# An antibody Fv against a Pseudomonas phage tail assembly chaperone-like protein

The surface covered by this antibody Fv combines short strands with accessible backbone groups, a loop bearing phenylalanine and leucine, and a largely nonpolar face of a helix. It belongs to a phage tail assembly chaperone-like domain-containing protein from Pseudomonas. All structures and outcomes here are computed predictions, and real binding may differ.

Target sequence: MSVEMKYYKRPDGIGLPFAFHADGSQDAFILPGLVLMTDAEVQEHIERVTAPQALPADSERQWRDAELAALIWLRDRHRDQLEIGVATTLTAEQFSELLVFMQALRDWPQSEAFPDSAQRPVAPPWIADQSQ

Starting Fv: VH: QVQLQQSGAEVKKPGESLKISCEASGYSFTYYIIGWVRQMPGKGLEWMGIINPGNSATRYSPPFQGQVTITADRSITTAYLEWSSLKASDTAMYYCARDPNYFGGGDFDPWGQGTLVTVSS VL: DIQMTQSPDSLAVSLGERATINCESSQTLRPSNYGRDYLAWYQQKPGQPPKLLISWPLVRFSGVPDRFSGSGSGTSFTLTISSLQAEDVAVYYCQQSLSSHITFGQGTRLEIK

The predicted pose of the binder on its target:
Amino acid sequence: MSVEMKYYKRPDGIGLPFAFHADGSQDAFILPGLVLMTDAEVQEHIERVTAPQALPADSERQWRDAELAALIWLRDRHRDQLEIGVATTLTAEQFSELLVFMQALRDWPQSEAFPDSAQRPVAPPWIADQSQ
Amino acid sequence: QVQLQQSGAEVKKPGESLKISCEASGYSFTYYIIGWVRQMPGKGLEWMGIINPGNSATRYSPPFQGQVTITADRSITTAYLEWSSLKASDTAMYYCARDPNYFGGGDFDPWGQGTLVTVSS
Amino acid sequence: DIQMTQSPDSLAVSLGERATINCESSQTLRPSNYGRDYLAWYQQKPGQPPKLLISWPLVRFSGVPDRFSGSGSGTSFTLTISSLQAEDVAVYYCQQSLSSHITFGQGTRLEIK
Repeated sequence: MSVEMKYYKRPDGIGLPFAFHADGSQDAFILPGLVLMTDAEVQEHIERVTAPQALPADSERQWRDAELAALIWLRDRHRDQLEIGVATTLTAEQFSELLVFMQALRDWPQSEAFPDSAQRPVAPPWIADQSQ
Repeated sequence: QVQLQQSGAEVKKPGESLKISCEASGYSFTYYIIGWVRQMPGKGLEWMGIINPGNSATRYSPPFQGQVTITADRSITTAYLEWSSLKASDTAMYYCARDPNYFGGGDFDPWGQGTLVTVSS
Repeated sequence: DIQMTQSPDSLAVSLGERATINCESSQTLRPSNYGRDYLAWYQQKPGQPPKLLISWPLVRFSGVPDRFSGSGSGTSFTLTISSLQAEDVAVYYCQQSLSSHITFGQGTRLEIK
């Protein structure tokens, strides 16, 4: 049996591609607003997701770097608010917790628990409530 | 933080109707497919069907076509599995699961905690 | 529909040793135009819902220990646990998603010898 696939992506590029049968039999499940991917885009995606798995240490460094990058805007916003003399969105306690967590992330590769992903530094719970 | 919270266990008699729920949180409900999976006592996993919450399109595994109804309510981000007339053979654990389209779709993550349905006279 | 057959139905493996679970599909799981096999592996521990381990038979899902690996292509696939741990006692399922009608293998029960 020969099955051909077609792939769609979100227009903003967030998230992973969606795959459907090219014959149209699954088109009722294609969400509105998705953009059909070119063959080159699909091949690049497949190569990326099927690349050999990184060593645990490399994977944990990548996770750590991504976590730090995702937090920079929170730190910058708080410092900017202080600089211009307006009320800060984060409390002083929250900002202290943020800085402590960021330092724990920087120190993660030197931790005895590294690279055990089950022992990662834990984010303050309030971080999940923040949006840019 | 992505969670699927299912309704509680049910004890029913043959012939009764039942609608169990799967409430989604932590993601955009209409962006991803929700599926239902049956596991009869001591048995393996059986794919029952899926729903696209964005347009309510459904697809059922042949044994379940006409036997159950899958629906979704976007306003409360909840999917449902419904029987109009339960049979003793419907006794099973029922899971909902999200298809996040990892690697081109068809994988299920996360899964709900399960709803045990017991149907006996 | 695509039938999925696992072997063995059950196995017992000593702690720290290799466990191997096989899965065969009744037809190829590779589309004609892209080189991805639509096979996934799930773990179900007693009293818990299934958990996605591996998809695209080789790709480990985030948070899955690196002792789990997948291999194979076409119609024949293998899940390998390189050094069995006590918490790996579970039933393992393969699943195909190439067809519009998703199907699971019958499951393989893994126990400590």

Numbering is sequential along each chain. Binder residues carry the label VH or VL, and all others belong to the target.

At the start, the first VL loop follows the strand from V3 to Y7 and reaches the helix at V42 and I46, while VL W56 lies farther along that helix. VH covers F18 and gathers around the loop residue F29. This design is the first lead.

## VL G to K at position 35

Substituting K for G at VL position 35 increases predicted affinity. Both residues only graze I46, so direct contact does not explain the gain. Lysine restricts the backbone more than glycine and may alter how the loop sits. Elsewhere, VH Y102 gains packing on F20, VH Y31 reaches L34, and VH R59 hydrogen-bonds to the S25 backbone, while some other VH contacts lapse. This mutant becomes the current lead.

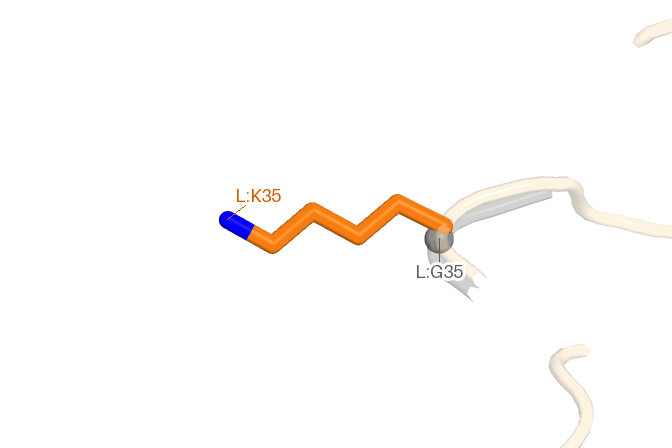
VL G to K at position 35, with the old binder laid onto the new pose, the old residue gray and the new orange; target residues, blue in close-ups, are too distant to be drawn. Each close-up shows one of several predicted models, with close polar atoms joined by dashes; the description keeps to bonds found in a majority of the models.

## VH R to K at position 59; VL S to A at 32 and N to S at 33

This mutant combines R to K at VH position 59 with S to A at VL position 32 and N to S at VL position 33. It ranks far worse. In the lead, all three residues hydrogen-bond to target backbone: VH R59 at S25, VL S32 at V3 and VL N33 at M5. The mutant cannot be placed reliably, so its contacts are unknown. Disturbing these geometrically demanding bonds is a plausible cause, but no single substitution can be blamed.

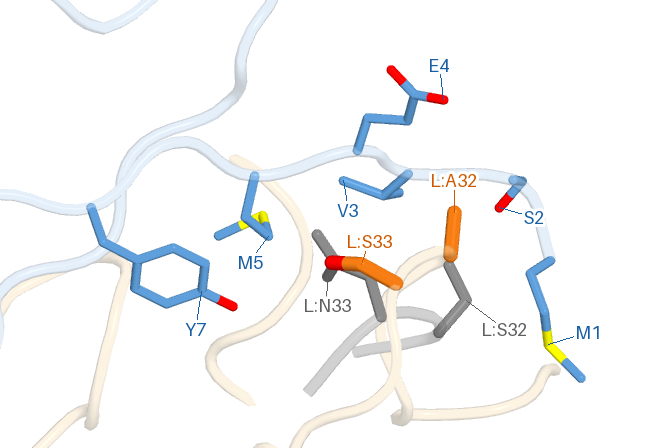
VL S to A at position 32 and N to S at position 33, beside target M1 to M5 and Y7.

## VH Y to K at positions 31 and 32; VL N to S at 33

With Y to K at VH positions 31 and 32, plus N to S at VL position 33, predicted binding is much weaker. In the lead, VH Y31 rests against R10 and L34, and VH Y32 against F18. Flexible, charged lysines are probably poor replacements for these rings, although no dependable binding geometry emerges to show it. The VL substitution is shared with the previous mutant and could contribute to both losses. Neither mutant is kept.

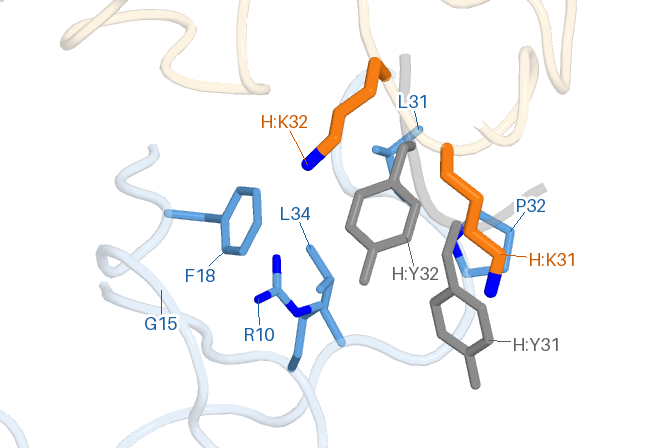
VH Y to K at positions 31 and 32, with target residues including R10, F18 and L34.

## VH G to Y at position 54

Changing G to Y at VH position 54 leaves predicted affinity about the same. The glycine scarcely reaches L31, whereas the tyrosine lies against L31 and P32. Other contacts rearrange, with VH Y31 leaving L34 and VH Y102 leaving F20, which may offset the added packing. The lead is unchanged.

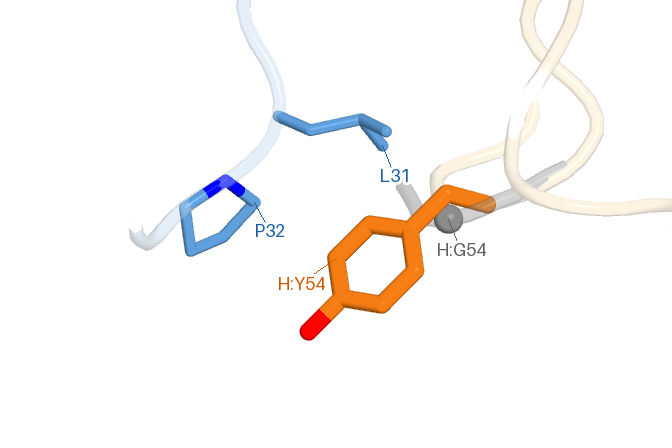
VH G to Y at position 54, beside target L31 and P32.

## VL S to P at position 100

The predicted effect of S to P at VL position 100 is negative. Serine hydrogen-bonds to Q26, while proline loses that bond and leans on H21. The missing hydroxyl or proline's constraint on the backbone could account for the loss, and serine stays.

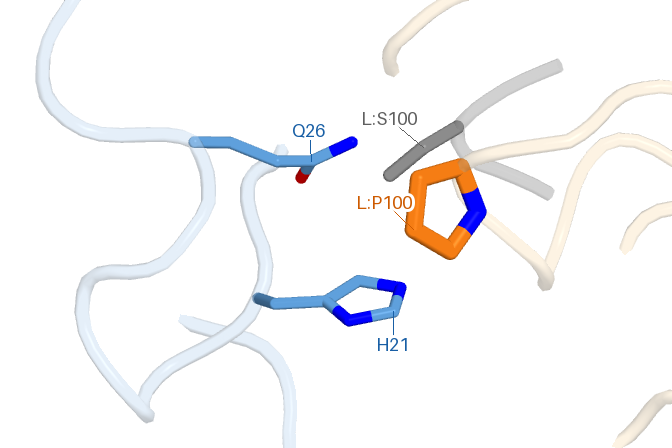
VL S to P at position 100, with target H21 and Q26.

## VL Y to T at position 34

The substitution Y to T at VL position 34 is predicted to destabilize the complex. Tyrosine bridges strand and helix, touching M5, Y7, V42 and I46 and hydrogen-bonding to D39. Threonine packs against and hydrogen-bonds to Y7 alone. In this lead, the shorter side chain apparently leaves the helix too thinly covered, and it is not adopted.

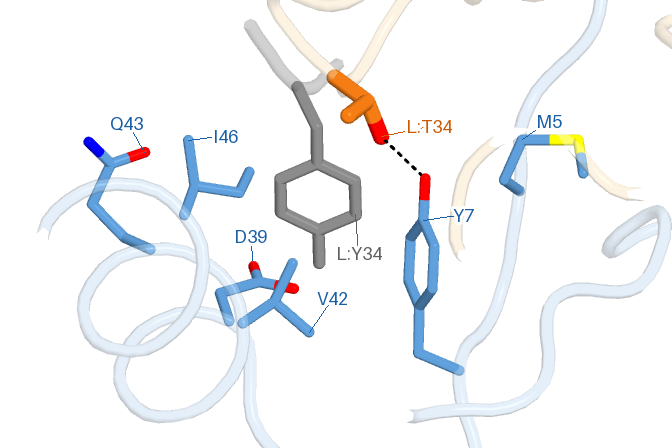
VL Y to T at position 34, among target M5, Y7, D39, V42, Q43 and I46.

## VH I to E at position 50; VL R to Y at 36 and W to M at 56

When I to E at VH position 50 accompanies R to Y at VL position 36 and W to M at VL position 56, predicted affinity decreases. VH E50 still meets F29, but puts a carboxylate where isoleucine offers a nonpolar surface. VL Y36 settles on I46, which the arginine only brushes. VL M56 retains the tryptophan's contacts with V49 and T50 but gives up H45 and I46. Burying a charge or losing the large ring may outweigh the new packing, and the mutant is set aside.

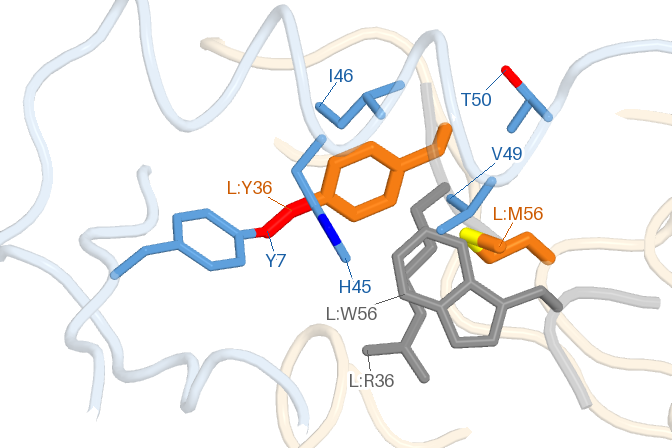
VL W to M at position 56 and R to Y at position 36, with target Y7, H45, I46, V49 and T50.

## VL W to L at position 56

On its own, W to L at VL position 56 has a strongly negative predicted effect. Tryptophan spreads across H45, I46, V49 and T50, whereas leucine finds no lasting partner. The Fv shifts on the target, and VH Y32 loses F18. This suggests that hydrophobicity alone is insufficient here and that the broad indole ring helps seat the whole binder. The lead keeps its tryptophan.

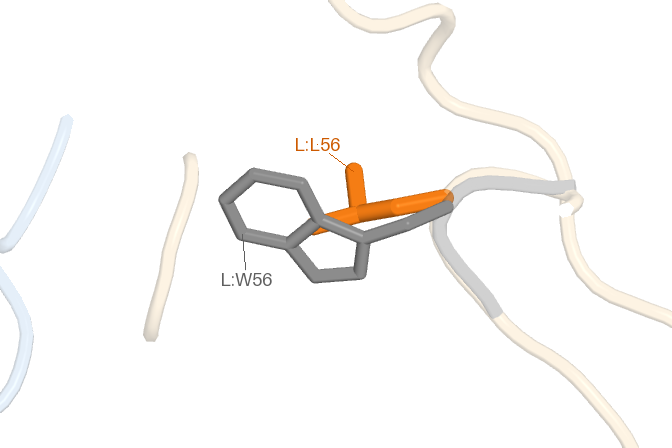
VL W to L at position 56, with the old binder laid onto the new pose and no target residue near enough to draw.

## VL Y to N at position 34

Predicted binding is weaker with Y to N at VL position 34. Asparagine holds on to I46 but loses the packing on M5, Y7 and V42 and the hydrogen bond to D39. Like threonine in this lead, it seems too small to span strand and helix, so tyrosine remains.

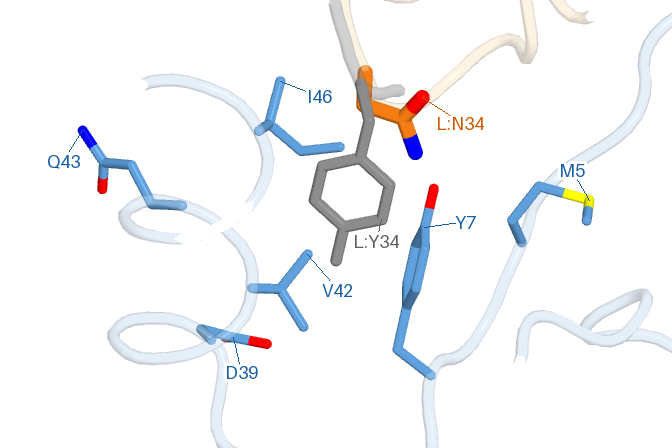
VL Y to N at position 34, among target M5, Y7, D39, V42, Q43 and I46.

## VH P to Y at position 100

The mutant with P to Y at VH position 100 ranks about level with the current lead. Tyrosine turns a marginal contact with L16 into packing. Nearby, VH Y102 trades F20 for contact with Y7 and a hydrogen bond to H45. The loop appears to exchange one set of interactions for a comparable one, and the substitution is not carried forward.

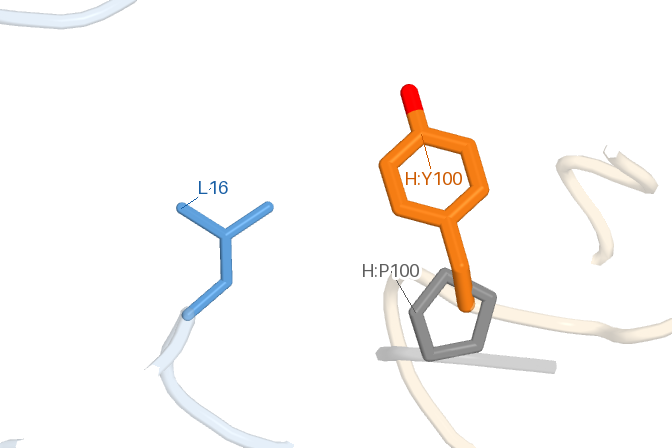
VH P to Y at position 100, beside target L16.

## VH N to L at position 52; VL R to I at 36 and Y to F at 38

Together, N to L at VH position 52, R to I at VL position 36 and Y to F at VL position 38 are predicted to stabilize the complex. VH L52 gives up the asparagine's hydrogen bond to the F29 backbone but still lies against F29 and L31. VL I36 packs against I46 and T50, where arginine makes little contact. VL F38 keeps M5 and loses the hydrogen bond to Y7. Elsewhere, VL R60 gains a hydrogen bond to Q53, and VL W56 leaves I46.

Each substitution places a less polar side chain against nonpolar target groups, which may lower the cost of shedding water. Their individual shares are unknown. All three join VL K35 in the current lead.

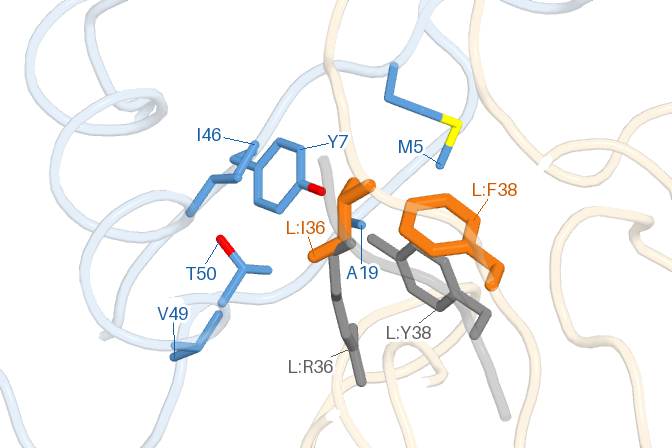
VL Y to F at position 38 and R to I at position 36, with target residues including M5, Y7, I46 and T50.

## VL S to T at position 100

For S to T at VL position 100, the predicted effect is roughly neutral. Threonine replaces the hydrogen bond to Q26 with packing on the same residue, and VL R60 loses its bond to Q53. The serine's bond therefore looks dispensable, and proline's earlier penalty may reflect its rigidity or its leaving Q26 altogether. Serine is retained.

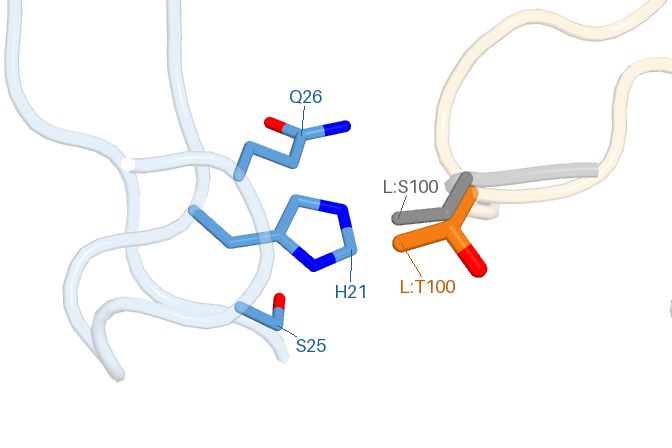
VL S to T at position 100, with target H21, S25 and Q26.

## VH Y to F at position 32; VL N to I at 33 and L to V at 98

This mutant carries Y to F at VH position 32, N to I at VL position 33 and L to V at VL position 98. Predicted affinity decreases sharply. VH F32 keeps F18 but lacks the hydrogen bond that tyrosine makes to R10 in the current lead. VL I33 loses the bond to the M5 backbone and most of its contact with E4, and neighbouring VL Y34 comes off M5. VL V98 preserves the leucine's contacts with V3 and H21.

Suspicion again falls on the loss of VL N33, though the accompanying substitutions prevent a firm assignment. The lead stands.

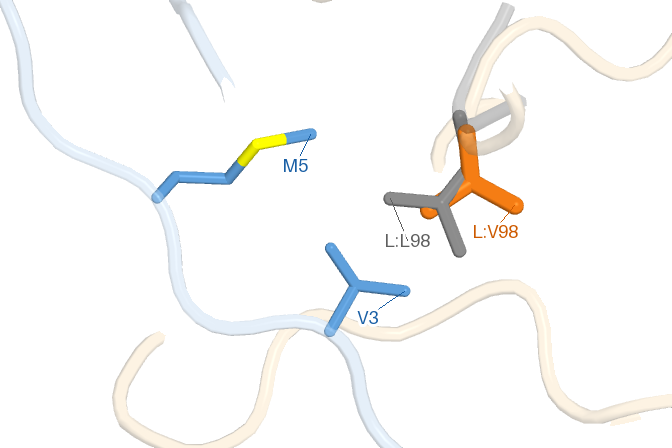
VL L to V at position 98, beside target V3 and M5.

## VH A to T at position 57; VL R to Q at 60 and L to Y at 98

Predicted binding is essentially unchanged by A to T at VH position 57, R to Q at VL position 60 and L to Y at VL position 98. VH T57 stays against A28 and F29 and adds a hydrogen bond to the A28 backbone. VL Y98 keeps the leucine's contacts, reaches M5, and hydrogen-bonds to S2 and the V3 backbone. VL Q60, however, loses the arginine's hold on Q53. Gains and losses may cancel, or these polar contacts may be worth little in competition with water. None of the substitutions is kept.

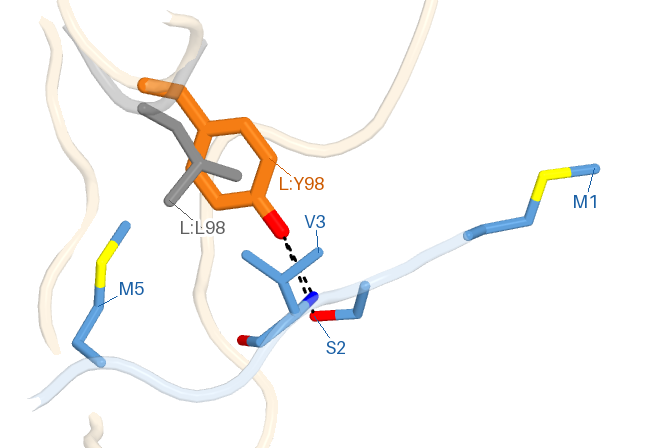
VL L to Y at position 98, with target M1, S2, V3 and M5.

## VL Y to T at position 34, alongside VL I36 and VL F38

Made in the current lead, Y to T at VL position 34 has no appreciable predicted effect. Threonine again hydrogen-bonds to Y7 and forgoes the tyrosine's reach to M5, D39 and V42, as well as Q43, but now packs against I46 in addition to Y7. This contact, with VL I36 also on I46, may explain why a previously unfavorable substitution is tolerated. The cost of a substitution can depend on the surrounding sequence. Tyrosine stays.

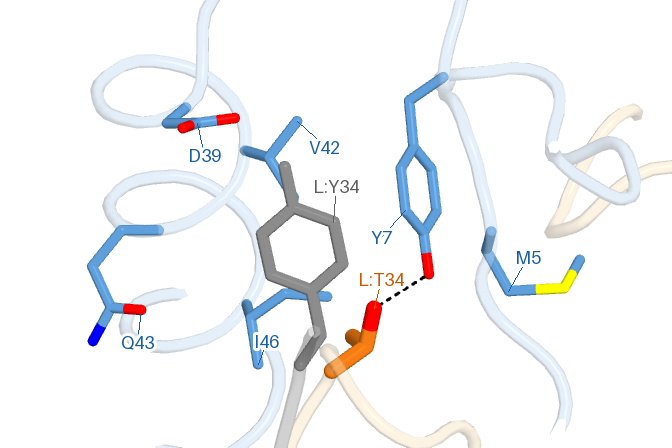
VL Y to T at position 34, with target M5, Y7, D39, V42, Q43 and I46.

## The resulting design and what the target favors

The best design overall carries G to K at VL position 35, R to I at VL position 36, Y to F at VL position 38 and N to L at VH position 52. It ranks far better than the starting Fv, and its interface is predicted with confidence.

Final Fv: VH: QVQLQQSGAEVKKPGESLKISCEASGYSFTYYIIGWVRQMPGKGLEWMGIILPGNSATRYSPPFQGQVTITADRSITTAYLEWSSLKASDTAMYYCARDPNYFGGGDFDPWGQGTLVTVSS VL: DIQMTQSPDSLAVSLGERATINCESSQTLRPSNYKIDFLAWYQQKPGQPPKLLISWPLVRFSGVPDRFSGSGSGTSFTLTISSLQAEDVAVYYCQQSLSSHITFGQGTRLEIK

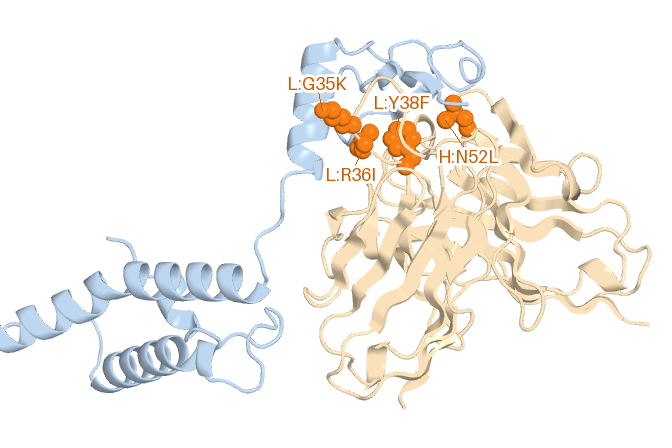
The whole final complex, with the target pale blue, the binder pale orange and side chains that differ from the start as orange spheres.

Along the strand from V3 to M5, the predictions favor hydrogen bonds to the target backbone, supplied by VL S32 and VL N33. Every mutant lacking that asparagine ranks far worse, although it is never changed alone.

On the helix, they favor broad, nonpolar coverage, with tryptophan at VL position 56 the clearest preference. Tyrosine at VL position 34 is the dependable choice for joining helix to strand, with threonine tolerated only in the later lead. Nonpolar side chains at VL position 36 against I46, VL position 38 against M5 and VH position 52 against F29 and L31 are favored as a group. Lysine is preferred to glycine at VL position 35 despite making little contact.

The predictions argue against leucine at VL position 56 and proline at VL position 100. More tentatively, because the evidence comes from combined substitutions, they favor keeping the aromatic VH Y31 and VH Y32 over R10 and F18 and the nonpolar VH I50 against F29, and avoiding charged replacements. Extra tyrosines at VH positions 54 and 100 add local packing without improving predicted affinity.